The target is rubrerythrin from a Gammaproteobacteria bacterium: MNTKFKECLLEVYHAEQAGEAIFELMLQNANNDKERFIFGSMLQLETEAKAIMRPTLVKLELPILENPISREQGIKVGEVFREMPFNELIENIYTSVKNIYLPQYAELETLITEDEKECFELAKFMGDHERALLEASDNIIKENEAFMEPVTEMLRFPIPLKK

The starting design is an 81-residue minibinder: SRRKRELLDLLQGGIRELKQRYGITINVMPPLVAAAIKAVRKAGGKTRDEVIEAFIDEARKLPEEEDKELLDPLREIIRAR

Computed backbone of the complex, before any changes:
């Protein structure tokens, strides 16, 4: 097993913990049912992605303990986001995913081959969930119907839409 | 706005390139992302170079001295873009 893949996988695992902290704060500050659905669904996706990673991390002899520093750094980012009006906040989620997180997560896909089926499928999922966040953010900015579908279609345990 | 998106692309692209060149840890990425966002939110009336310097000033709040050694390389990466 490739040492760079293991290092990247652990970095992504810690990044999920920061992402959970970010979306948890956004959910806490949500002003209406639409925003609660959006941030609840994004939080749910981060939580499921984190959980999905753990069996593979254990098999690779990597730690699965939460990283308190990663969560703390996510809280700091979330505190900046909570100062923003909703539209500005979504724009910043979009650009951060586009410029930082999607490339970071997609790097996993470049470090593994189809011969390592479990790791390959996990790497693809980790990239795909960031692509889903990007597409959902773009849909929200454009006011498209079914804006959260890219995220909710990936969820094992979807958040109910409140009527 | 279009200008704010272009400035974020510039600063965050620099953060990504810094990671590629120097292998910065996960603990440095979120504070740098936050610093870029803060600098762009305050970009009104500032030139591109002034926004870059505001970003570097925000990034100077990083808690570890060894991470601050990356700020000159980061500035140069961004200015070269």
């Amino acid at each position: 097993m490739n040492t760079k893949f293991k290092e990247c996988l652990l970095e992504v695992y810690h990044a999920e913990q920061a992402g959970e902290a970010i979306f948890e704060l956004m959910l806490q500050n949500a002003n209406n049912d639409k925003e609660r659905f959006i941030f609840g669904s994004m939080l749910q996706l981060e939580t499921e992605a984190k959980a999905i990673m753990r069996p593979t991390l254990v098999k690779l002899e990597l730690p699965i303990l939460e990283n308190p520093i990663s969560r703390e750094q996510g809280i700091k980012v979330g505190e900046v986001f909570r100062e923003m009006p909703f539209n500005e906040l979504i724009e910043n989620i979009y650009t951060s995913v586009k410029n930082i997180y999607l490339p970071q997560y997609a790097e996993l896909e470049t470090l593994i081959t189809e011969d390592e089926k479990e790791c390959f499928e996990l790497a693809k999922f980790m990239g795909d969930h960031e692509r889903a966040l990007l597409e959902a953010s773009d849909n929200i900015i454009k006011e498209n119907e079914a804006f959260m579908e890219p995220v909710t279609e990936m969820l094992r345990f979807p958040i109910p839409l409140k009527k | 706005s279009r200008r704010k998106r272009e400035l974020l692309d510039l600063l965050q692209g620099g953060i990504r390139e810094l990671k590629q060149r120097y292998g910065i840890t996960i603990n440095v990425m979120p504070p740098l992302v936050a610093a870029a966002i803060k600098a762009v939110r305050k970009a009104g009336g500032k030139t591109r170079d002034e926004v870059i310097e505001a970003f570097i000033d925000e990034a100077r709040k990083l808690p570890e001295e060894e991470d601050k050694e990356l700020l000159d390389p980061l500035r140069e990466i961004i200015r070269a873009r």

The site is mostly helical. The binder's first helix lies along the target's stretch from E91 to P103 and reaches E11. Its second helix runs past the target's H14 and Q73 to a nonpolar patch of V80, F81 and M84, bordered by acidic E83 and E88. Both helices touch the target's I100.

Every structure and binding effect here is computed, not measured. Each mutant is made from, and compared with, the best design so far: the incumbent.

## Positions 8 and 41

Q: Does L8→M + R41→K weaken predicted binding?

A: Yes, greatly. The binder's L8, in helix 1, rests on target T95, while its R41, in helix 2, forms salt bridges with target E83 and E88 and leans on M84. The mutant cannot be placed reliably on the target, so we have no new contacts to read, and this pair alone cannot tell us how to divide the blame.

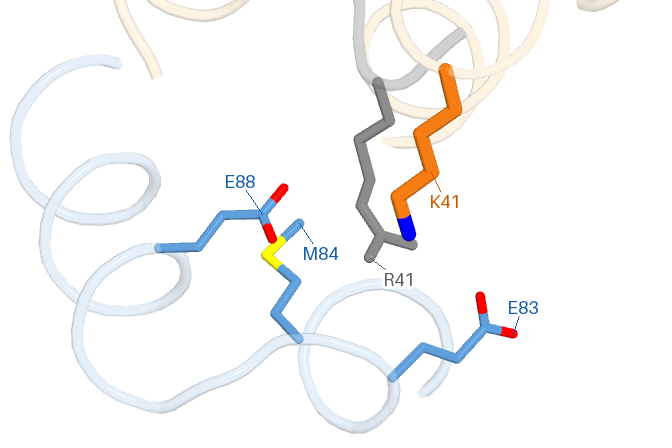
R41→K, overlaid on the earlier pose near target E83, M84 and E88, with the old side chain gray, the new one orange and target residues blue. Dashes in these pictures mark polar contacts in a single prediction; the text follows the consensus of the predictions, so the two can differ.

## Position 29

Q: Is the M29→S mutant predicted to bind more tightly than the incumbent?

A: No, much more weakly. M29, in the binder's second helix, lies against target I100. With serine, no dependable binding arrangement emerges. A short, polar side chain probably cannot cover that nonpolar surface.

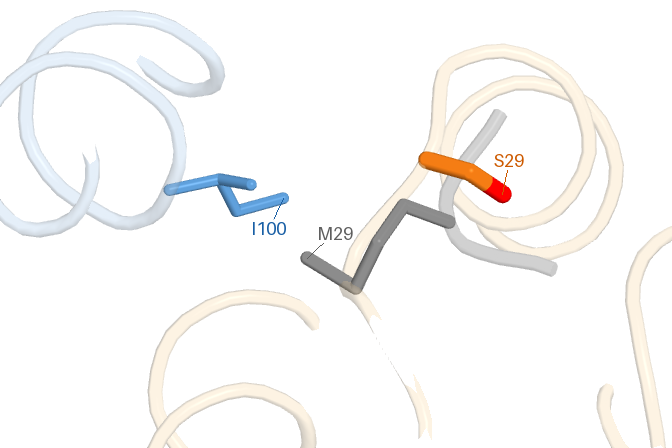
M29→S beside target I100.

## Position 41

Q: Does R41→K alone make this a better binder?

A: No, a worse one, by prediction. Where arginine engages target E83, E88 and M84, lysine only grazes E83, and the binder's I26 also leaves target H14. The positive charge is retained, so arginine's reach and broad hydrogen-bonding tip seem to matter. The starting design remains the incumbent.

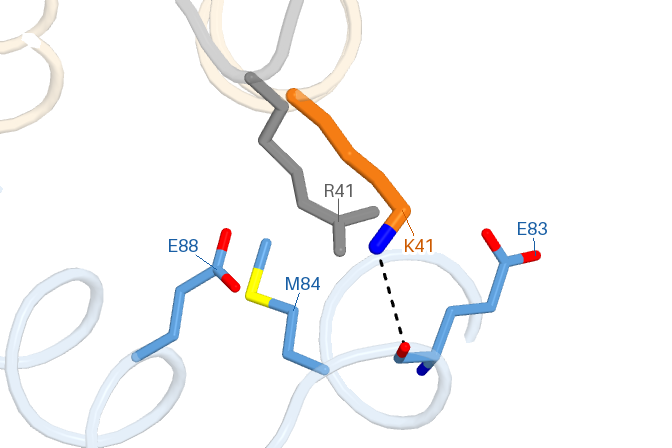
R41→K with target E83, M84 and E88.

## Position 30

Q: Is the P30→H mutant a stronger binder than the incumbent?

A: Yes, it is predicted to be stronger. Proline, in the binder's second helix, touches target Q73. Histidine keeps that contact, extends to V77 and Y101, and hydrogen-bonds to Y101, plausibly filling space that proline leaves empty.

Elsewhere, binder K19 switches its salt bridge from target E11 to E107. Binder T25 and the backbone of I26 now engage E11, while I26 leaves target H14. We carry P30→H forward.

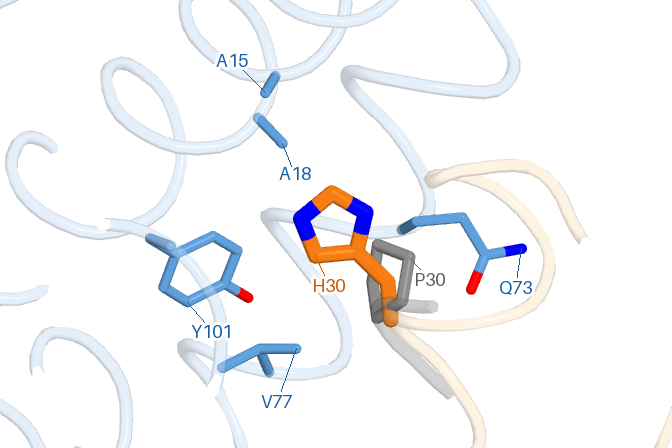
P30→H among target A15, A18, Q73, V77 and Y101.

## Position 12

Q: Where does Q12→G belong: stronger binder, weaker binder or no change?

A: Weaker binder, by a wide predicted margin. From helix 1, the binder's Q12 hydrogen-bonds to target S96 and N99 and sits against N99 and I100. The mutant has no trustworthy placement. Glycine removes the side chain and tends to loosen helices, and either effect could contribute.

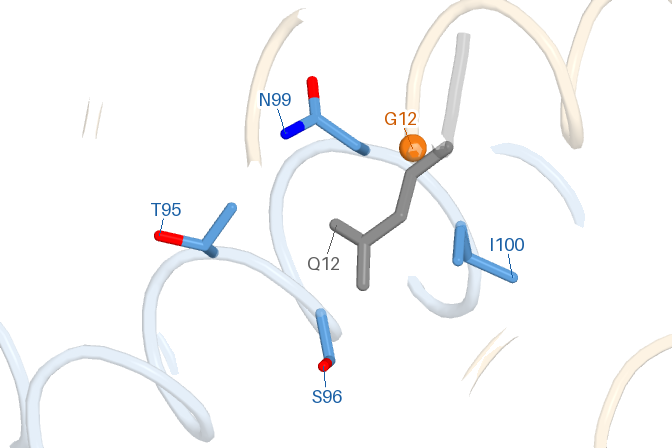
Q12→G facing target T95, S96, N99 and I100.

## Position 37

Q: Does I37→F weaken binding?

A: Yes, predicted binding falls sharply. In the binder's second helix, isoleucine meets target V80 and F81. Phenylalanine keeps F81 but trades V80 for M84 and N92. Farther off, binder K19 returns from target E107 to E11, and binder T25 loses E11. The ring may fit poorly enough to shift the binder, though the contacts alone do not explain so large a loss.

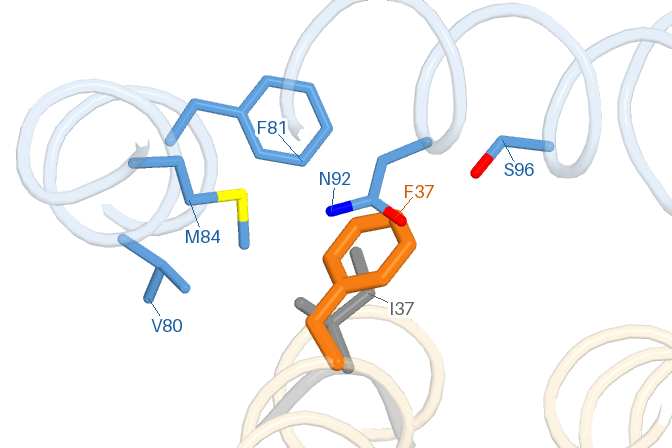
I37→F against target V80, F81, M84 and N92.

## Positions 26 and 28

Q: Does the I26→L + V28→S mutant hold the target more tightly than the incumbent?

A: No, computed binding is essentially unchanged. Both positions are in the binder's second helix. Leucine preserves the backbone hydrogen bond to target E11 and the packing against E11 and Y101, and adds A15 and Q104. Neither valine nor serine at 28 touches the target consistently. Losses elsewhere, including binder N27's contact with target I69, may offset the gains. Neither mutation is kept.

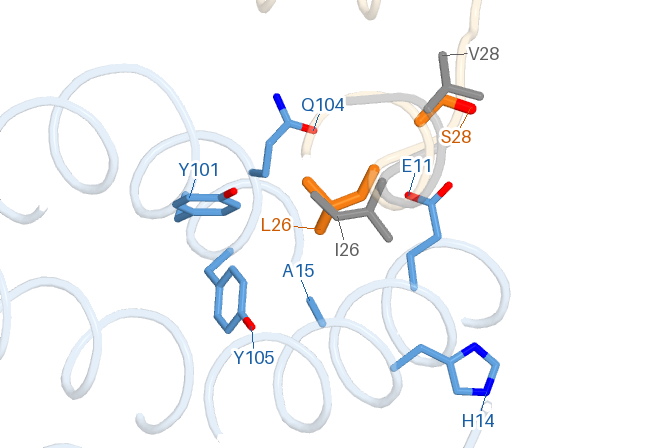
I26→L + V28→S near target E11, A15, Y101 and Q104.

## Position 5

Q: Does R5→Y improve the binder?

A: No, it is predicted to be far worse. R5, early in the binder's first helix, forms a salt bridge with target E91 and lies along Y94. With tyrosine, no reliable complex is found. Perhaps a rigid ring cannot settle where a flexible chain does.

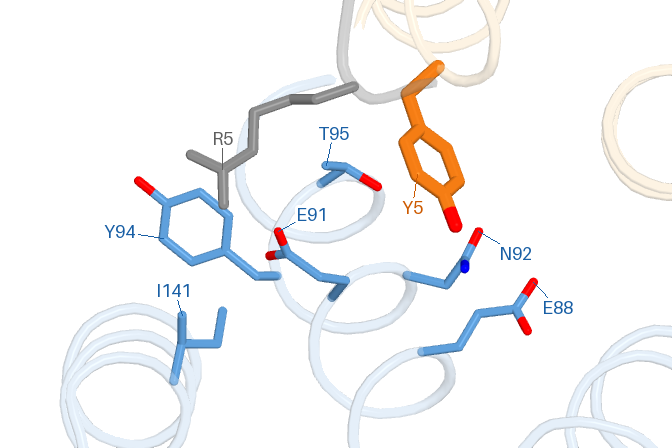
R5→Y, overlaid on the earlier pose near target E91, Y94 and T95.

## Positions 4 and 15

Q: Is K4→V + I15→F a stronger binder than the incumbent?

A: No, far weaker in the prediction. In the binder's first helix, K4 only brushes target E88, whereas I15 rests on target I100. The mutant's position is too uncertain to give contacts. Phenylalanine might crowd I100, and valine is a poorer helix former than lysine, but we cannot separate the effects.

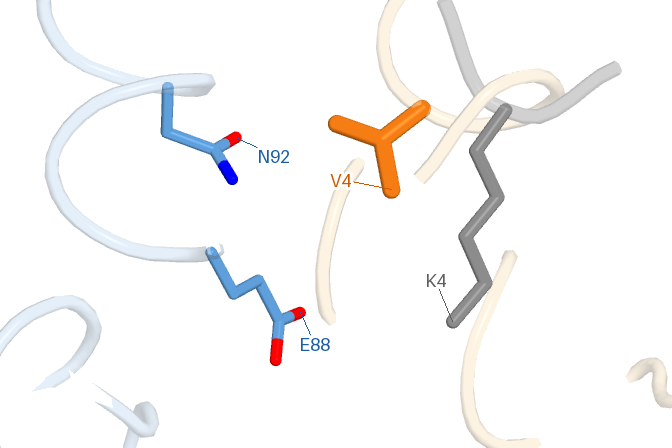
K4→V, overlaid on the earlier pose near target E88 and N92.

## Positions 26 and 27

Q: Which bin takes I26→L + N27→Q: stronger, weaker or no change?

A: No change in predicted binding. Leucine still touches target E11 and Y101 and adds Q104, but here the backbone hydrogen bond to E11 disappears. Next door on the binder, glutamine keeps asparagine's contact with target I69, exchanging a hydrogen bond to S70 for a backbone one to Q73. Binder P31 loses Q73. The trades appear to balance, and the incumbent stays.

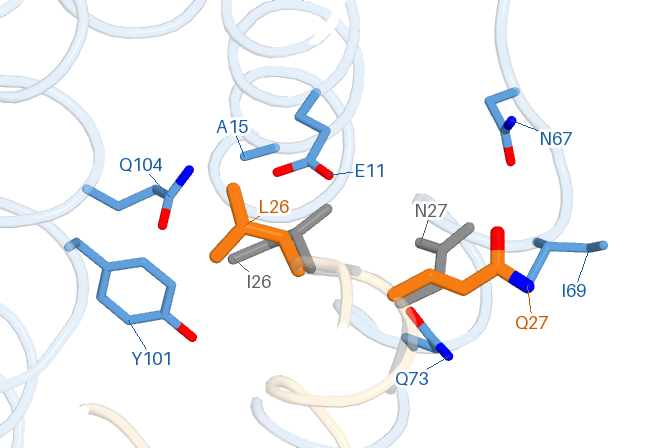
I26→L + N27→Q with target E11, I69, Q73, Y101 and Q104.

## Position 16

Q: Does R16→Q weaken binding?

A: No, modelled binding looks unaffected. From the binder's first helix, either side chain lies against target P103, suggesting that this contact needs no charge. Binder K19 gains target Q104 and binder I26 gains target A15, without evident benefit. We keep arginine.

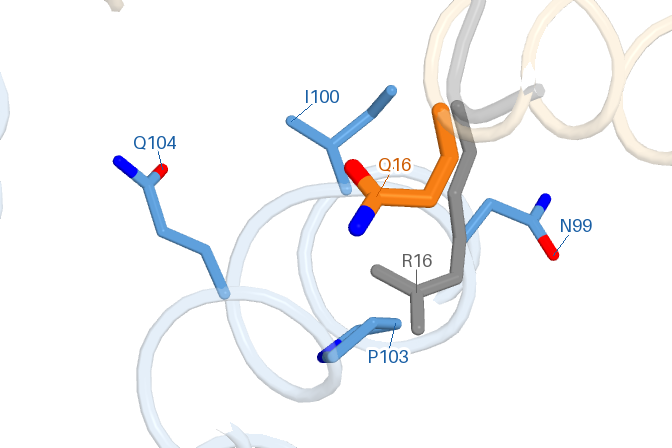
R16→Q beside target N99, I100, P103 and Q104.

## Positions 9 and 37

Q: Does the D9→G + I37→N mutant bind more tightly than the incumbent?

A: No, binding is expected to be much weaker. The binder's D9, in helix 1, forms a salt bridge with target K98 and a hydrogen bond to N99, while glycine scarcely reaches N99. Asparagine at 37 gives up target V80 and F81 for M84. Other packing goes too, including binder M29 on target I100. Losing a charge pair and putting an amide on a nonpolar patch could each be costly, but neither is tested alone.

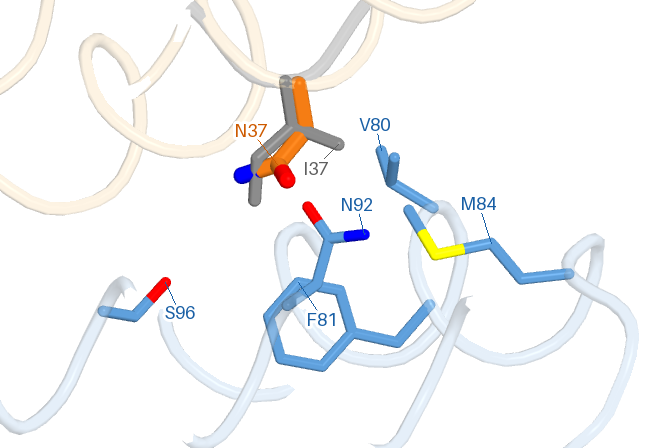
I37→N near target V80, F81 and M84.

## Position 30 again

Q: Does H30→M make a better binder?

A: No, it is predicted to be about the same. Methionine touches target Q73, V77 and Y101 as histidine does, without the hydrogen bond to Y101. This suggests that histidine's advantage over proline owes more to filling the space than to that bond. Histidine stays.

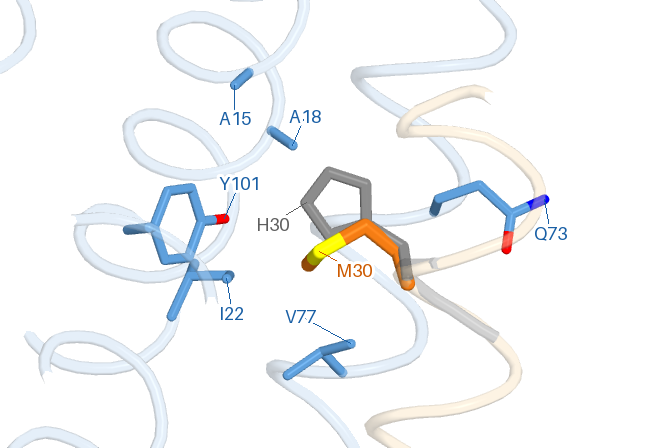
H30→M among target Q73, V77 and Y101.

## Positions 5 and 31

Q: Is the R5→M + P31→L mutant stronger than the incumbent?

A: No, their computed binding is about equivalent. Methionine loses the salt bridge but lies against target E91, Y94 and T95. Leucine, in the binder's second helix, touches target Q73 just as proline does. Unless leucine hides a loss, the salt bridge is dispensable, and tyrosine's trouble at position 5 is more likely shape than missing charge. Neither mutation is carried forward.

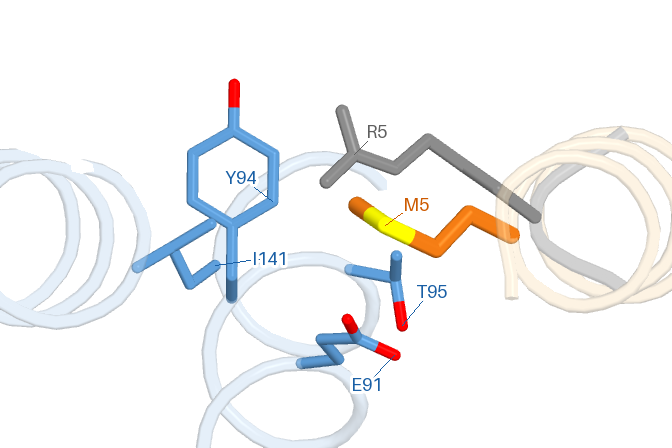
R5→M with target E91, Y94, T95 and I141.

## Positions 27 and 34

Q: How should we sort N27→E + A34→E: stronger, weaker or no change?

A: Stronger, the prediction says. The binder's N27 touches target I69 and hydrogen-bonds to S70. E27 hydrogen-bonds to target H14, N67 and S70, with a backbone hydrogen bond to Q73. Farther along helix 2, alanine at 34 skims target V77 and V80, and glutamate adds only a faint contact with K76.

Binder H30 also gains a hydrogen bond to target Q73, and binder K19 moves from target E107 to E11. The longer carboxylate side chain at 27 looks suited to its polar surroundings, but the gain belongs to the pair, and we keep both.

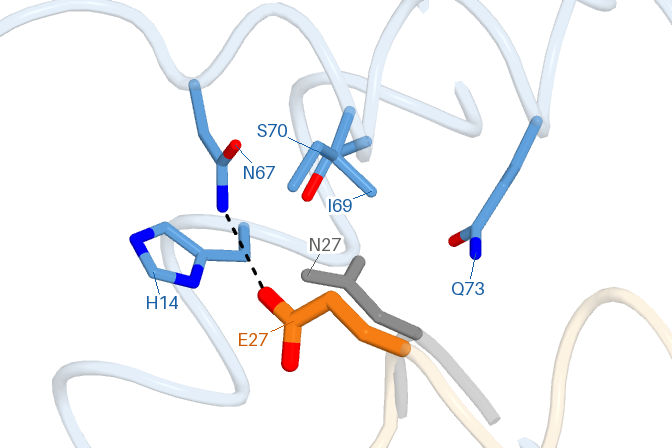
N27→E among target H14, N67, I69, S70 and Q73.

## What the target wants

The best design carries N27→E + P30→H + A34→E and is predicted to bind far better than the start, with a confidently modelled interface: SRRKRELLDLLQGGIRELKQRYGITIEVMHPLVEAAIKAVRKAGGKTRDEVIEAFIDEARKLPEEEDKELLDPLREIIRAR

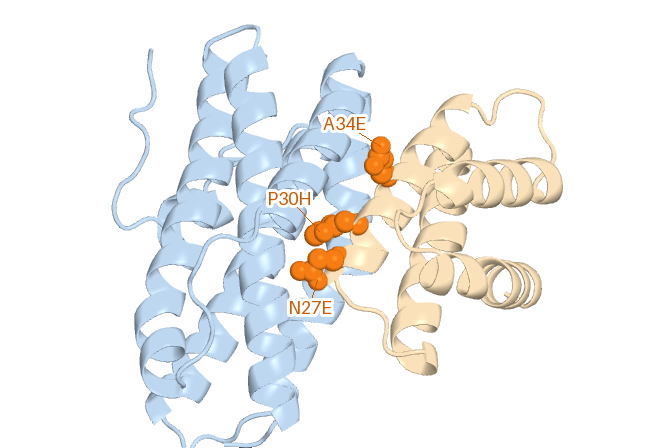
The whole final complex, with the target pale blue, the binder pale orange and side chains that differ from the start as orange spheres.

On the binder's first helix, the predictions favor glutamine at 12 against target N99 and I100, and a long, flexible side chain at 5 beside target E91 and Y94. Binder L8, D9 and I15 meet target T95, K98 and I100 respectively and seem worth preserving, although the evidence comes only from paired mutations. Binder position 16 tolerates glutamine when tested, but in the final design its arginine also bonds to target Q104 and E107, so that tolerance may not persist.

On the second helix, they favor methionine at 29 over target I100, a side chain such as histidine or methionine at 30 that reaches target Y101, isoleucine at 37 against target F81, and arginine at 41 for target E83 and E88. Glutamates at 27 and 34 are favored together, with the former facing target H14, N67 and S70.

The changes to avoid are shrinking binder residues 12 or 29 to glycine or serine respectively, placing a bulky aromatic ring at 5 or 37, and treating lysine as a substitute for arginine at 41. Extra contacts alone, as leucine at 26 suggests, do not guarantee better predicted binding.